# Mutating an antibody Fv against the GspB C-terminal domain

The target, a type II secretion system GspB C-terminal domain-containing protein from Pseudomonadota: MRFSDLPVEVQVEIPKLQITVHAYSPVPKERLVGINDLLLREGGSVSPDLKLEQITPDGMVMTYKGYRFRRGVR

The starting Fv: VH: EVQLQQPGPVLVKPGPSVKISCKASGFTSTGRLMHWVKQSHGKSLEWIGLVSLKNGLTYYNQQFKGKATLTVDTSSSTAYMDLNSLTSEDSAVYYCTRRLQLDTYKYVWGTGTTVTVSS VL: QIVLTQSPALMAASPGEKVTITCSVSSSVDDSYFHWYQQKSETSPKPWIYGASNLASGVPVRFSGSGSGTSYSLTISSMEAEDAATYYCQQTDKNPRTFGGGTKLEIK

This is the structural model for those sequences.
């Protein structure tokens, strides 16, 4: 599901995400995303409840309190 | 009194390397990205890359891969840039810069280090 | 990479004159990621306008910024001597981050 498809009460809990880097590669260990001035690989955490699950060619998949959602680079 | 302190001017010979420090003080958060920027005389600013002050991960402008190496010592809140294989084209002022805080676009710039590469 | 072309490269203005500096971007960028810096001799660049139109802290209200996509401008409604400096545009929408070549603004 996209971020906009999440329940509204869930959307307001997730802070605004500013993406500074989005580097995709077919080689997983070369993938990198900069989120809210943090630099993360797949499996990294933005906060205790907000995790970067997967980096995709056009964005990423994240999880927040059991909700799995996707978003673009923007 | 937020500061990014860099060393004063350095004069070096072509060929070896130089390491420039950027010590952060007065910031309320420590897990932020430190960017590095080159300003050559008579030329524009060039973004070199960034390093995470939290985990040391880096991301480089392709033009500077192999030339610059960005590192961090989290215990001293100090970022470093190492320039190798120095030529006269590396002569420039080098700045470090980072966000003051996450929710604003307010960057603090270092004092700048002038590197002069001469024979 | 995205090329930013500033115009003019050098200009002068008398006190009280309106000044407009332009920055052309080689492909469209989000204006939230377009910025201006002021740099005076022997100092580091200072953030001046961020997100195309928002003044940084301490910037006089005579400054304004506008634009979107591939065309941006910085305007001084009434030139003052302290405004003499070099101004750089920057985009941070696409990596590598890139800067314009600068506009040196002198006081007549």

The site centers on two target stretches, Gln18 to Val21 and Asn36 to Arg41, which combine polar loop residues with largely hydrophobic strands. Binder residues carry H: (heavy chain) or L: (light chain), target residues have no prefix, and numbering is sequential along each chain. All structures and binding effects here are computed, and none is an experimental result.

## Design 1: H:Gly31Glu

What does a glutamate in CDR-H1 do?

Prediction: H:Gly31Glu is computed to be strongly unfavorable. The glycine just grazes Asp37 and Leu38, and the mutant has no reliable pose. A larger, acidic side chain may be crowded here or repelled by Asp37.

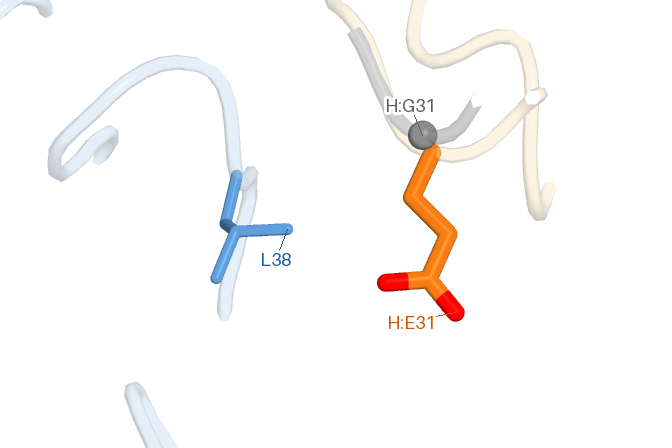
H:Gly31Glu beside Leu38, with the old residue gray, the new one orange and the target blue. Dashes in these pictures mark polar contacts in a single prediction; some don't hold up in repeat predictions, and the text doesn't count them.

## Design 2: H:Tyr59Val

How does valine compare with an aromatic ring in CDR-H2?

Prediction: H:Tyr59Val is far inferior by the score. Tyrosine rests against Val21, Ala23 and Leu32, whereas the mutant cannot be placed with confidence. Valine is probably too short to cover this hydrophobic patch.

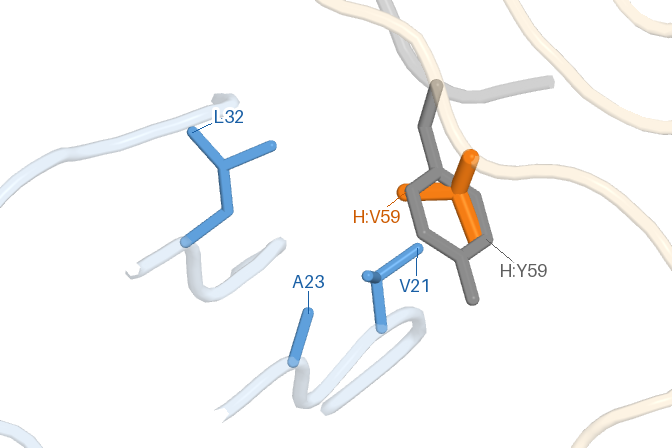
H:Tyr59Val with Val21, Ala23 and Leu32.

## Design 3: H:Gly31Glu/L:Asn95Tyr

What if a CDR-L3 tyrosine accompanies the glutamate?

Prediction: H:Gly31Glu/L:Asn95Tyr is predicted to be harmful relative to the starting Fv. L:Asn95 hydrogen-bonds to the Thr20 backbone, which a bulky ring may be unable to do. With no dependable pose, contacts cannot explain why the penalty is milder than for glutamate alone.

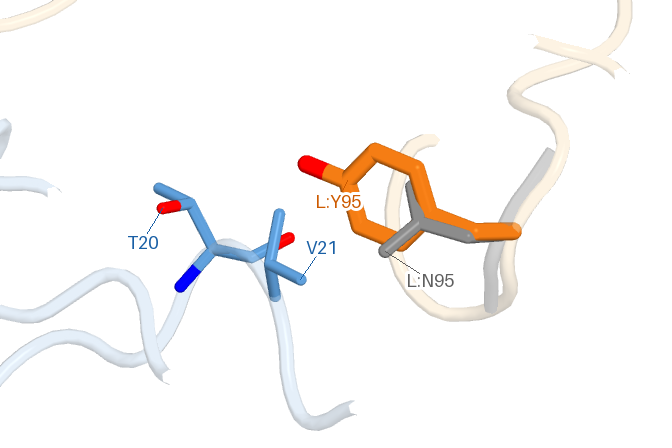
L:Asn95Tyr near Thr20 and Val21, overlaid on the earlier pose.

## Design 4: H:Leu102His

How does histidine fare in CDR-H3?

Prediction: By the score, H:Leu102His is inferior. Leucine lies against Asn36, and the mutant's placement is uncertain. A flat, polar ring may fit that surface less well.

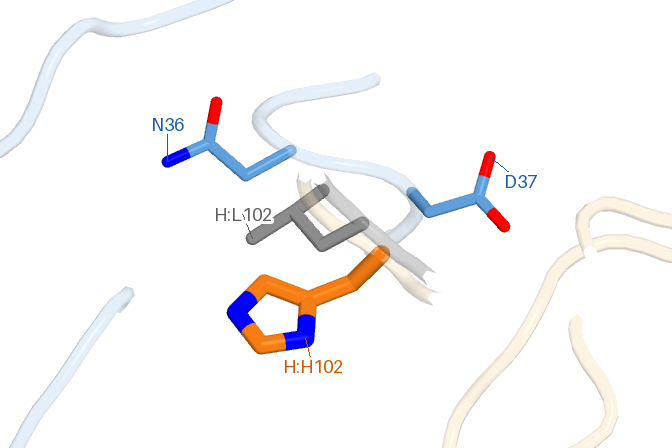
H:Leu102His near Asn36 and Asp37, overlaid on the earlier pose.

## Design 5: H:Arg32Asn/H:Leu33Lys

What follows from moving a positive charge one step along CDR-H1?

Prediction: H:Arg32Asn/H:Leu33Lys is predicted to be very harmful. Both original residues press against Asp37, and the H:Leu33 backbone hydrogen-bonds to it. No convincing complex emerges, and either mutation could be responsible.

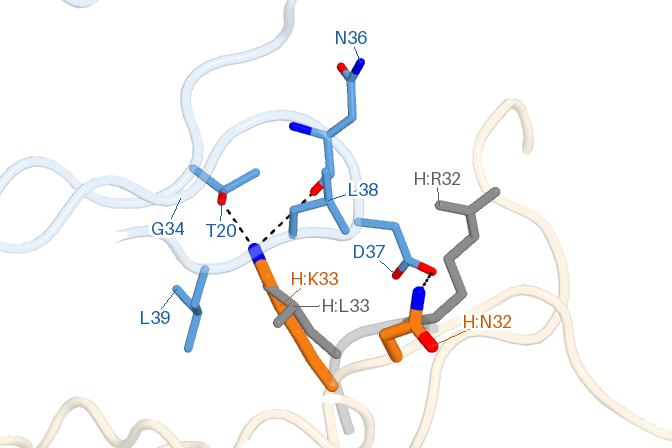
H:Arg32Asn/H:Leu33Lys with Thr20, Asn36, Asp37 and Leu38.

## Design 6: H:Lys54Ile

What does a hydrophobic CDR-H2 residue do near Leu38?

Prediction: H:Lys54Ile is computed to be unfavorable. Lysine only brushes Leu38 and the mutant's pose is unresolved, so the contacts offer no explanation.

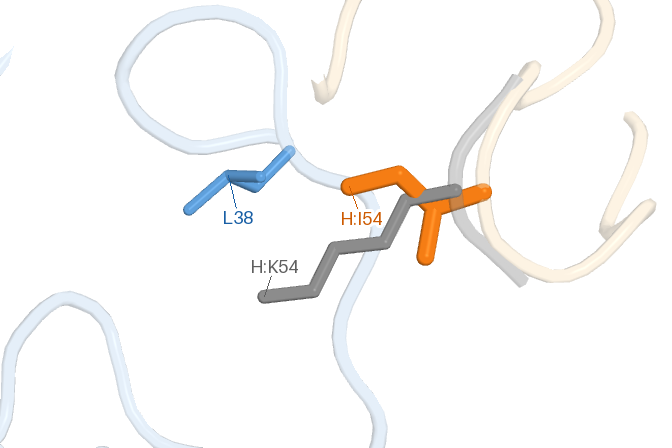
H:Lys54Ile beside Leu38.

## Design 7: L:Asn95Leu

How does leucine compare with the similarly sized asparagine in CDR-L3?

Prediction: L:Asn95Leu is markedly inferior by the score. Leucine's side chain cannot make the hydrogen bond to the Thr20 backbone, and no trustworthy pose results. This position seems to prefer a compact polar group.

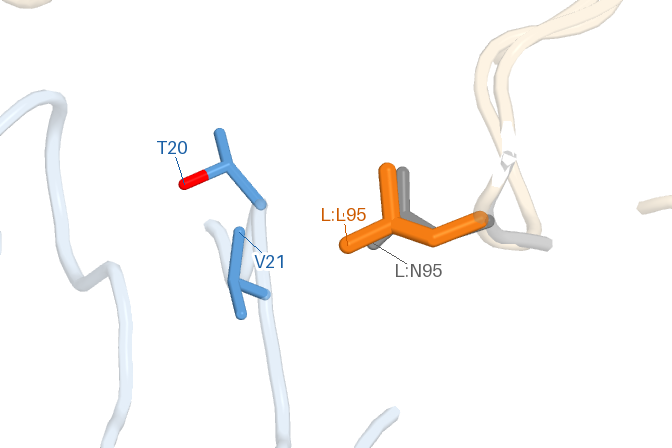
L:Asn95Leu near Thr20 and Val21, overlaid on the earlier pose.

## Design 8: H:Ser52Ala

What happens when a CDR-H2 hydroxyl is removed?

Prediction: H:Ser52Ala is computed to be highly unfavorable. Serine's faint contact with Leu39 does not account for this, and the mutant has no secure placement. The hydroxyl may support the loop's shape.

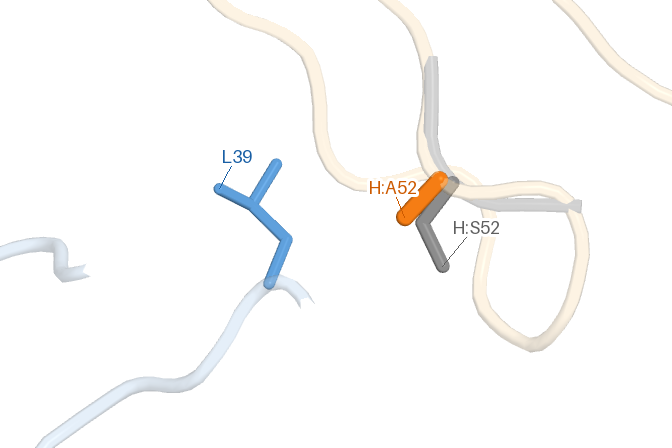
H:Ser52Ala near Leu39, overlaid on the earlier pose.

## Design 9: L:Arg97Glu

What does a charge reversal in CDR-L3 do?

Prediction: L:Arg97Glu is predicted to be helpful, and this variant replaces the starting Fv as the working design. Arginine skims Thr20 and glutamate makes no lasting target contact, so the benefit is probably indirect. H:Leu33 now meets Thr20, and the H:Leu102 backbone hydrogen-bonds to Gln18. L:Asn95 trades its bond to the Thr20 backbone for packing against Val21, suggesting that this bond alone does not explain Design 7.

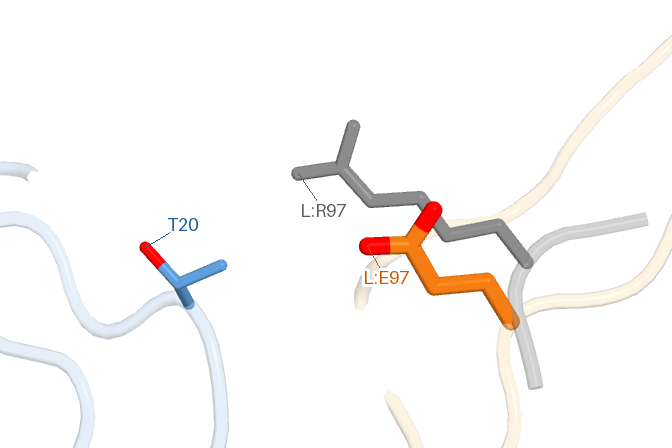
L:Arg97Glu beside Thr20.

## Design 10: H:Leu33Ser

How does a small polar residue fare here in CDR-H1?

Prediction: H:Leu33Ser is superior by the score and joins the working design. Leucine leans on Thr20 and Asp37, while serine stays against Asp37 and hydrogen-bonds to its backbone. The pose shifts: H:His35 bonds to Asp37, H:Ser52 bonds to the Leu39 backbone, and H:Leu57 reaches Leu40. In exchange, H:Tyr59 leaves Ala23, and H:Leu102 loses Gln18 and Asn36. The smaller side chain plausibly lets the heavy chain settle along the target's backbone.

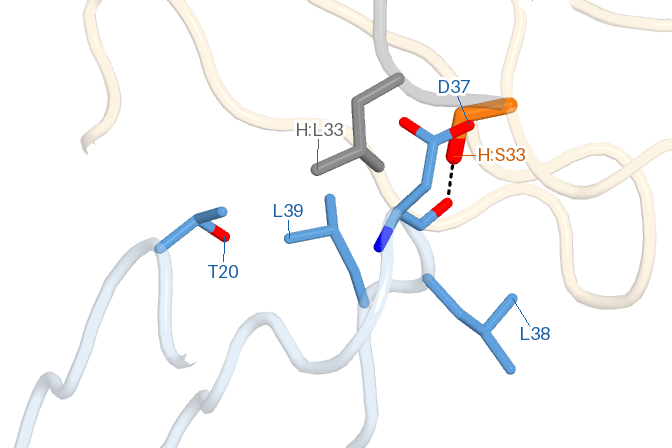
H:Leu33Ser with Thr20, Asp37, Leu38 and Leu39.

## Design 11: H:Ser52Val/H:Tyr107Phe

What if CDR-H2 and CDR-H3 each become less polar?

Prediction: H:Ser52Val/H:Tyr107Phe is predicted to be severely harmful. Valine cannot reproduce serine's hydrogen bond to the Leu39 backbone, and no reliable pose is found. Since H:Tyr107 scarcely reaches Asp37, position 52 is the likelier cause, though this pair does not isolate it.

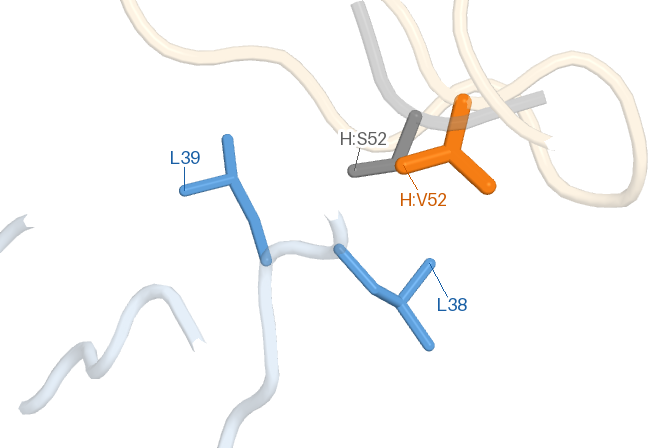
H:Ser52Val near Leu38 and Leu39, overlaid on the earlier pose.

## Design 12: H:Ser52Thr/L:Ser32Asp

What about threonine at that CDR-H2 position, with an aspartate in CDR-L1?

Prediction: H:Ser52Thr/L:Ser32Asp is computed to be favorable, and both mutations enter the working design. Threonine keeps the bond to the Leu39 backbone and, one methyl larger, also packs against Leu38. Aspartate turns a marginal contact with the target's Lys16 into a salt bridge. Either or both could supply the gain.

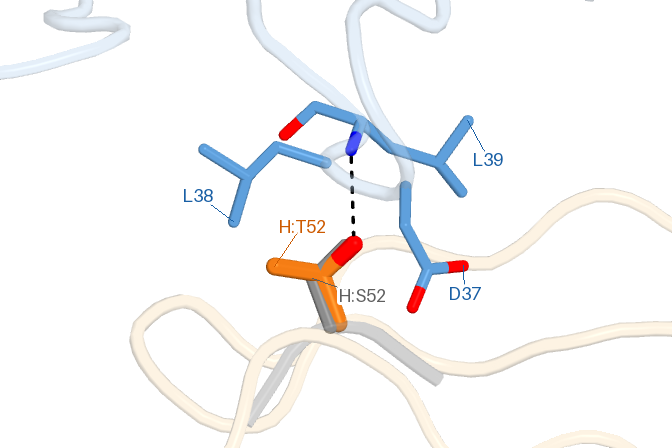
H:Ser52Thr with Asp37, Leu38 and Leu39.

## Design 13: H:Thr52Asp/L:Asp93Tyr

What if CDR-H2 gains an aspartate while CDR-L3 exchanges one for tyrosine?

Prediction: By the score, H:Thr52Asp/L:Asp93Tyr is far inferior. H:Asp52 still bonds to the Leu39 backbone but loses the Leu38 packing. L:Tyr93 keeps its backbone bond to Gln18 and adds packing there, and L:Asn95 gains contact with Val21. However, H:Arg32 loses its Asn36 backbone bond and Asp37 contact, and the L:Thr92 backbone releases Gln18. A carboxylate near Leu38 and Asp37 may be costly, but the two effects cannot be separated.

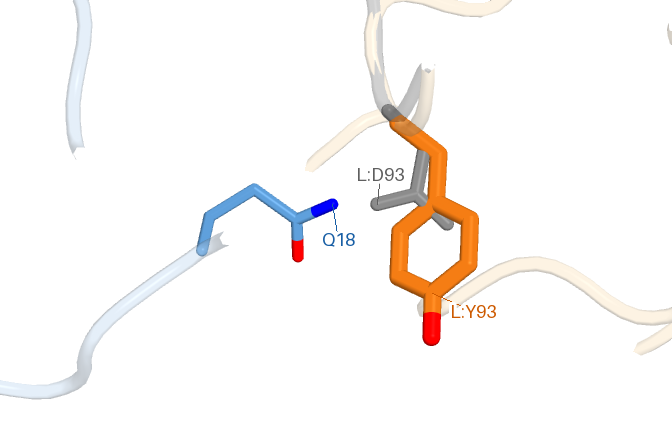
L:Asp93Tyr beside Gln18.

## Design 14: H:Arg32Lys/H:Ser33Val

How do lysine and valine fare together in CDR-H1?

Prediction: H:Arg32Lys/H:Ser33Val is computed to be very unfavorable. Arginine bonds to the Asn36 backbone and lies across Asp37 and Leu38, while serine bonds to the Asp37 backbone. The mutant lacks a credible pose. Lysine preserves the charge, so the missing guanidinium, the missing hydroxyl or valine's bulk may matter.

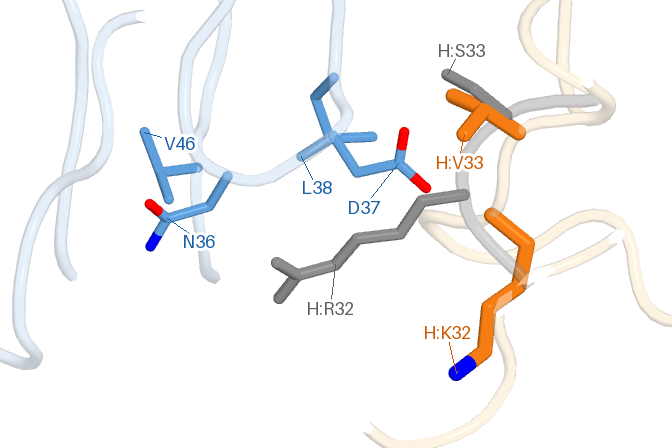
H:Arg32Lys/H:Ser33Val near Asn36, Asp37 and Leu38, overlaid on the earlier pose.

## Design 15: H:Ser33Asn/H:Arg99Tyr

What do an amide in CDR-H1 and a ring in CDR-H3 do?

Prediction: H:Ser33Asn/H:Arg99Tyr is predicted to be highly harmful. Both original residues touch Asp37, and H:Arg99 also hydrogen-bonds to Gln18. The mutant's binding mode is uncertain. Asparagine may crowd the site, and tyrosine removes a positive charge beside Asp37.

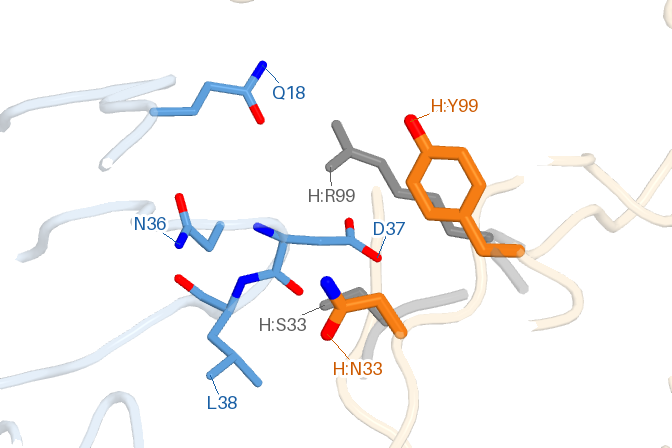
H:Ser33Asn/H:Arg99Tyr near Gln18 and Asp37, overlaid on the earlier pose.

## H:Leu33Ser/H:Ser52Thr/L:Ser32Asp/L:Arg97Glu

Design 12 is the best overall, far superior to the start by the score, with a confidently predicted interface.

Its sequence: VH: EVQLQQPGPVLVKPGPSVKISCKASGFTSTGRSMHWVKQSHGKSLEWIGLVTLKNGLTYYNQQFKGKATLTVDTSSSTAYMDLNSLTSEDSAVYYCTRRLQLDTYKYVWGTGTTVTVSS VL: QIVLTQSPALMAASPGEKVTITCSVSSSVDDDYFHWYQQKSETSPKPWIYGASNLASGVPVRFSGSGSGTSYSLTISSMEAEDAATYYCQQTDKNPETFGGGTKLEIK

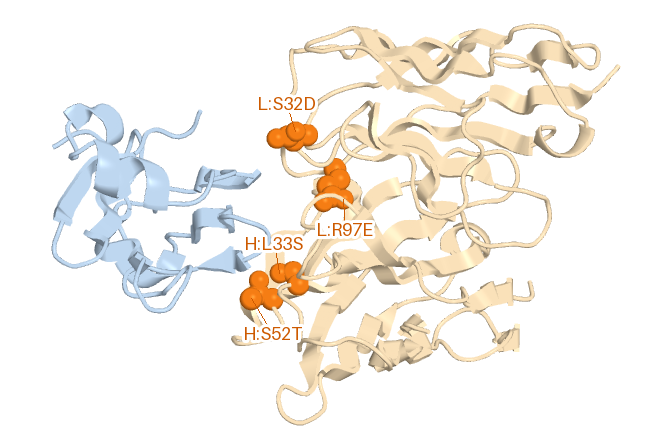
The whole complex, with the target pale blue, the binder pale orange and the mutated side chains as orange spheres.

The predictions favor a heavy chain that hydrogen-bonds along the target backbone from Asn36 to Leu39, using H:Arg32, a small hydroxyl side chain at H:33, another at H:52, and H:Asn55. H:His35 and H:Arg99 meet Asp37, while H:Leu50, H:Leu57 and the large ring of H:Tyr59 cover the hydrophobic surface of Val21, Leu39 and Leu40.

In the light chain, they favor acidic L:Asp30 and L:Asp32 facing Lys16, and glutamate over arginine at L:97. L:Tyr33 rests on Gln18, and L:Thr92 through L:Asn95 hydrogen-bond along Gln18 to Thr20.

They disfavor glutamate at H:31, valine at H:59, isoleucine at H:54, histidine at H:102 and nonpolar side chains at H:52 or L:95. Replacing H:Arg32 or H:Arg99, or putting aspartate at H:52, also looks risky, although that evidence comes only from paired mutations.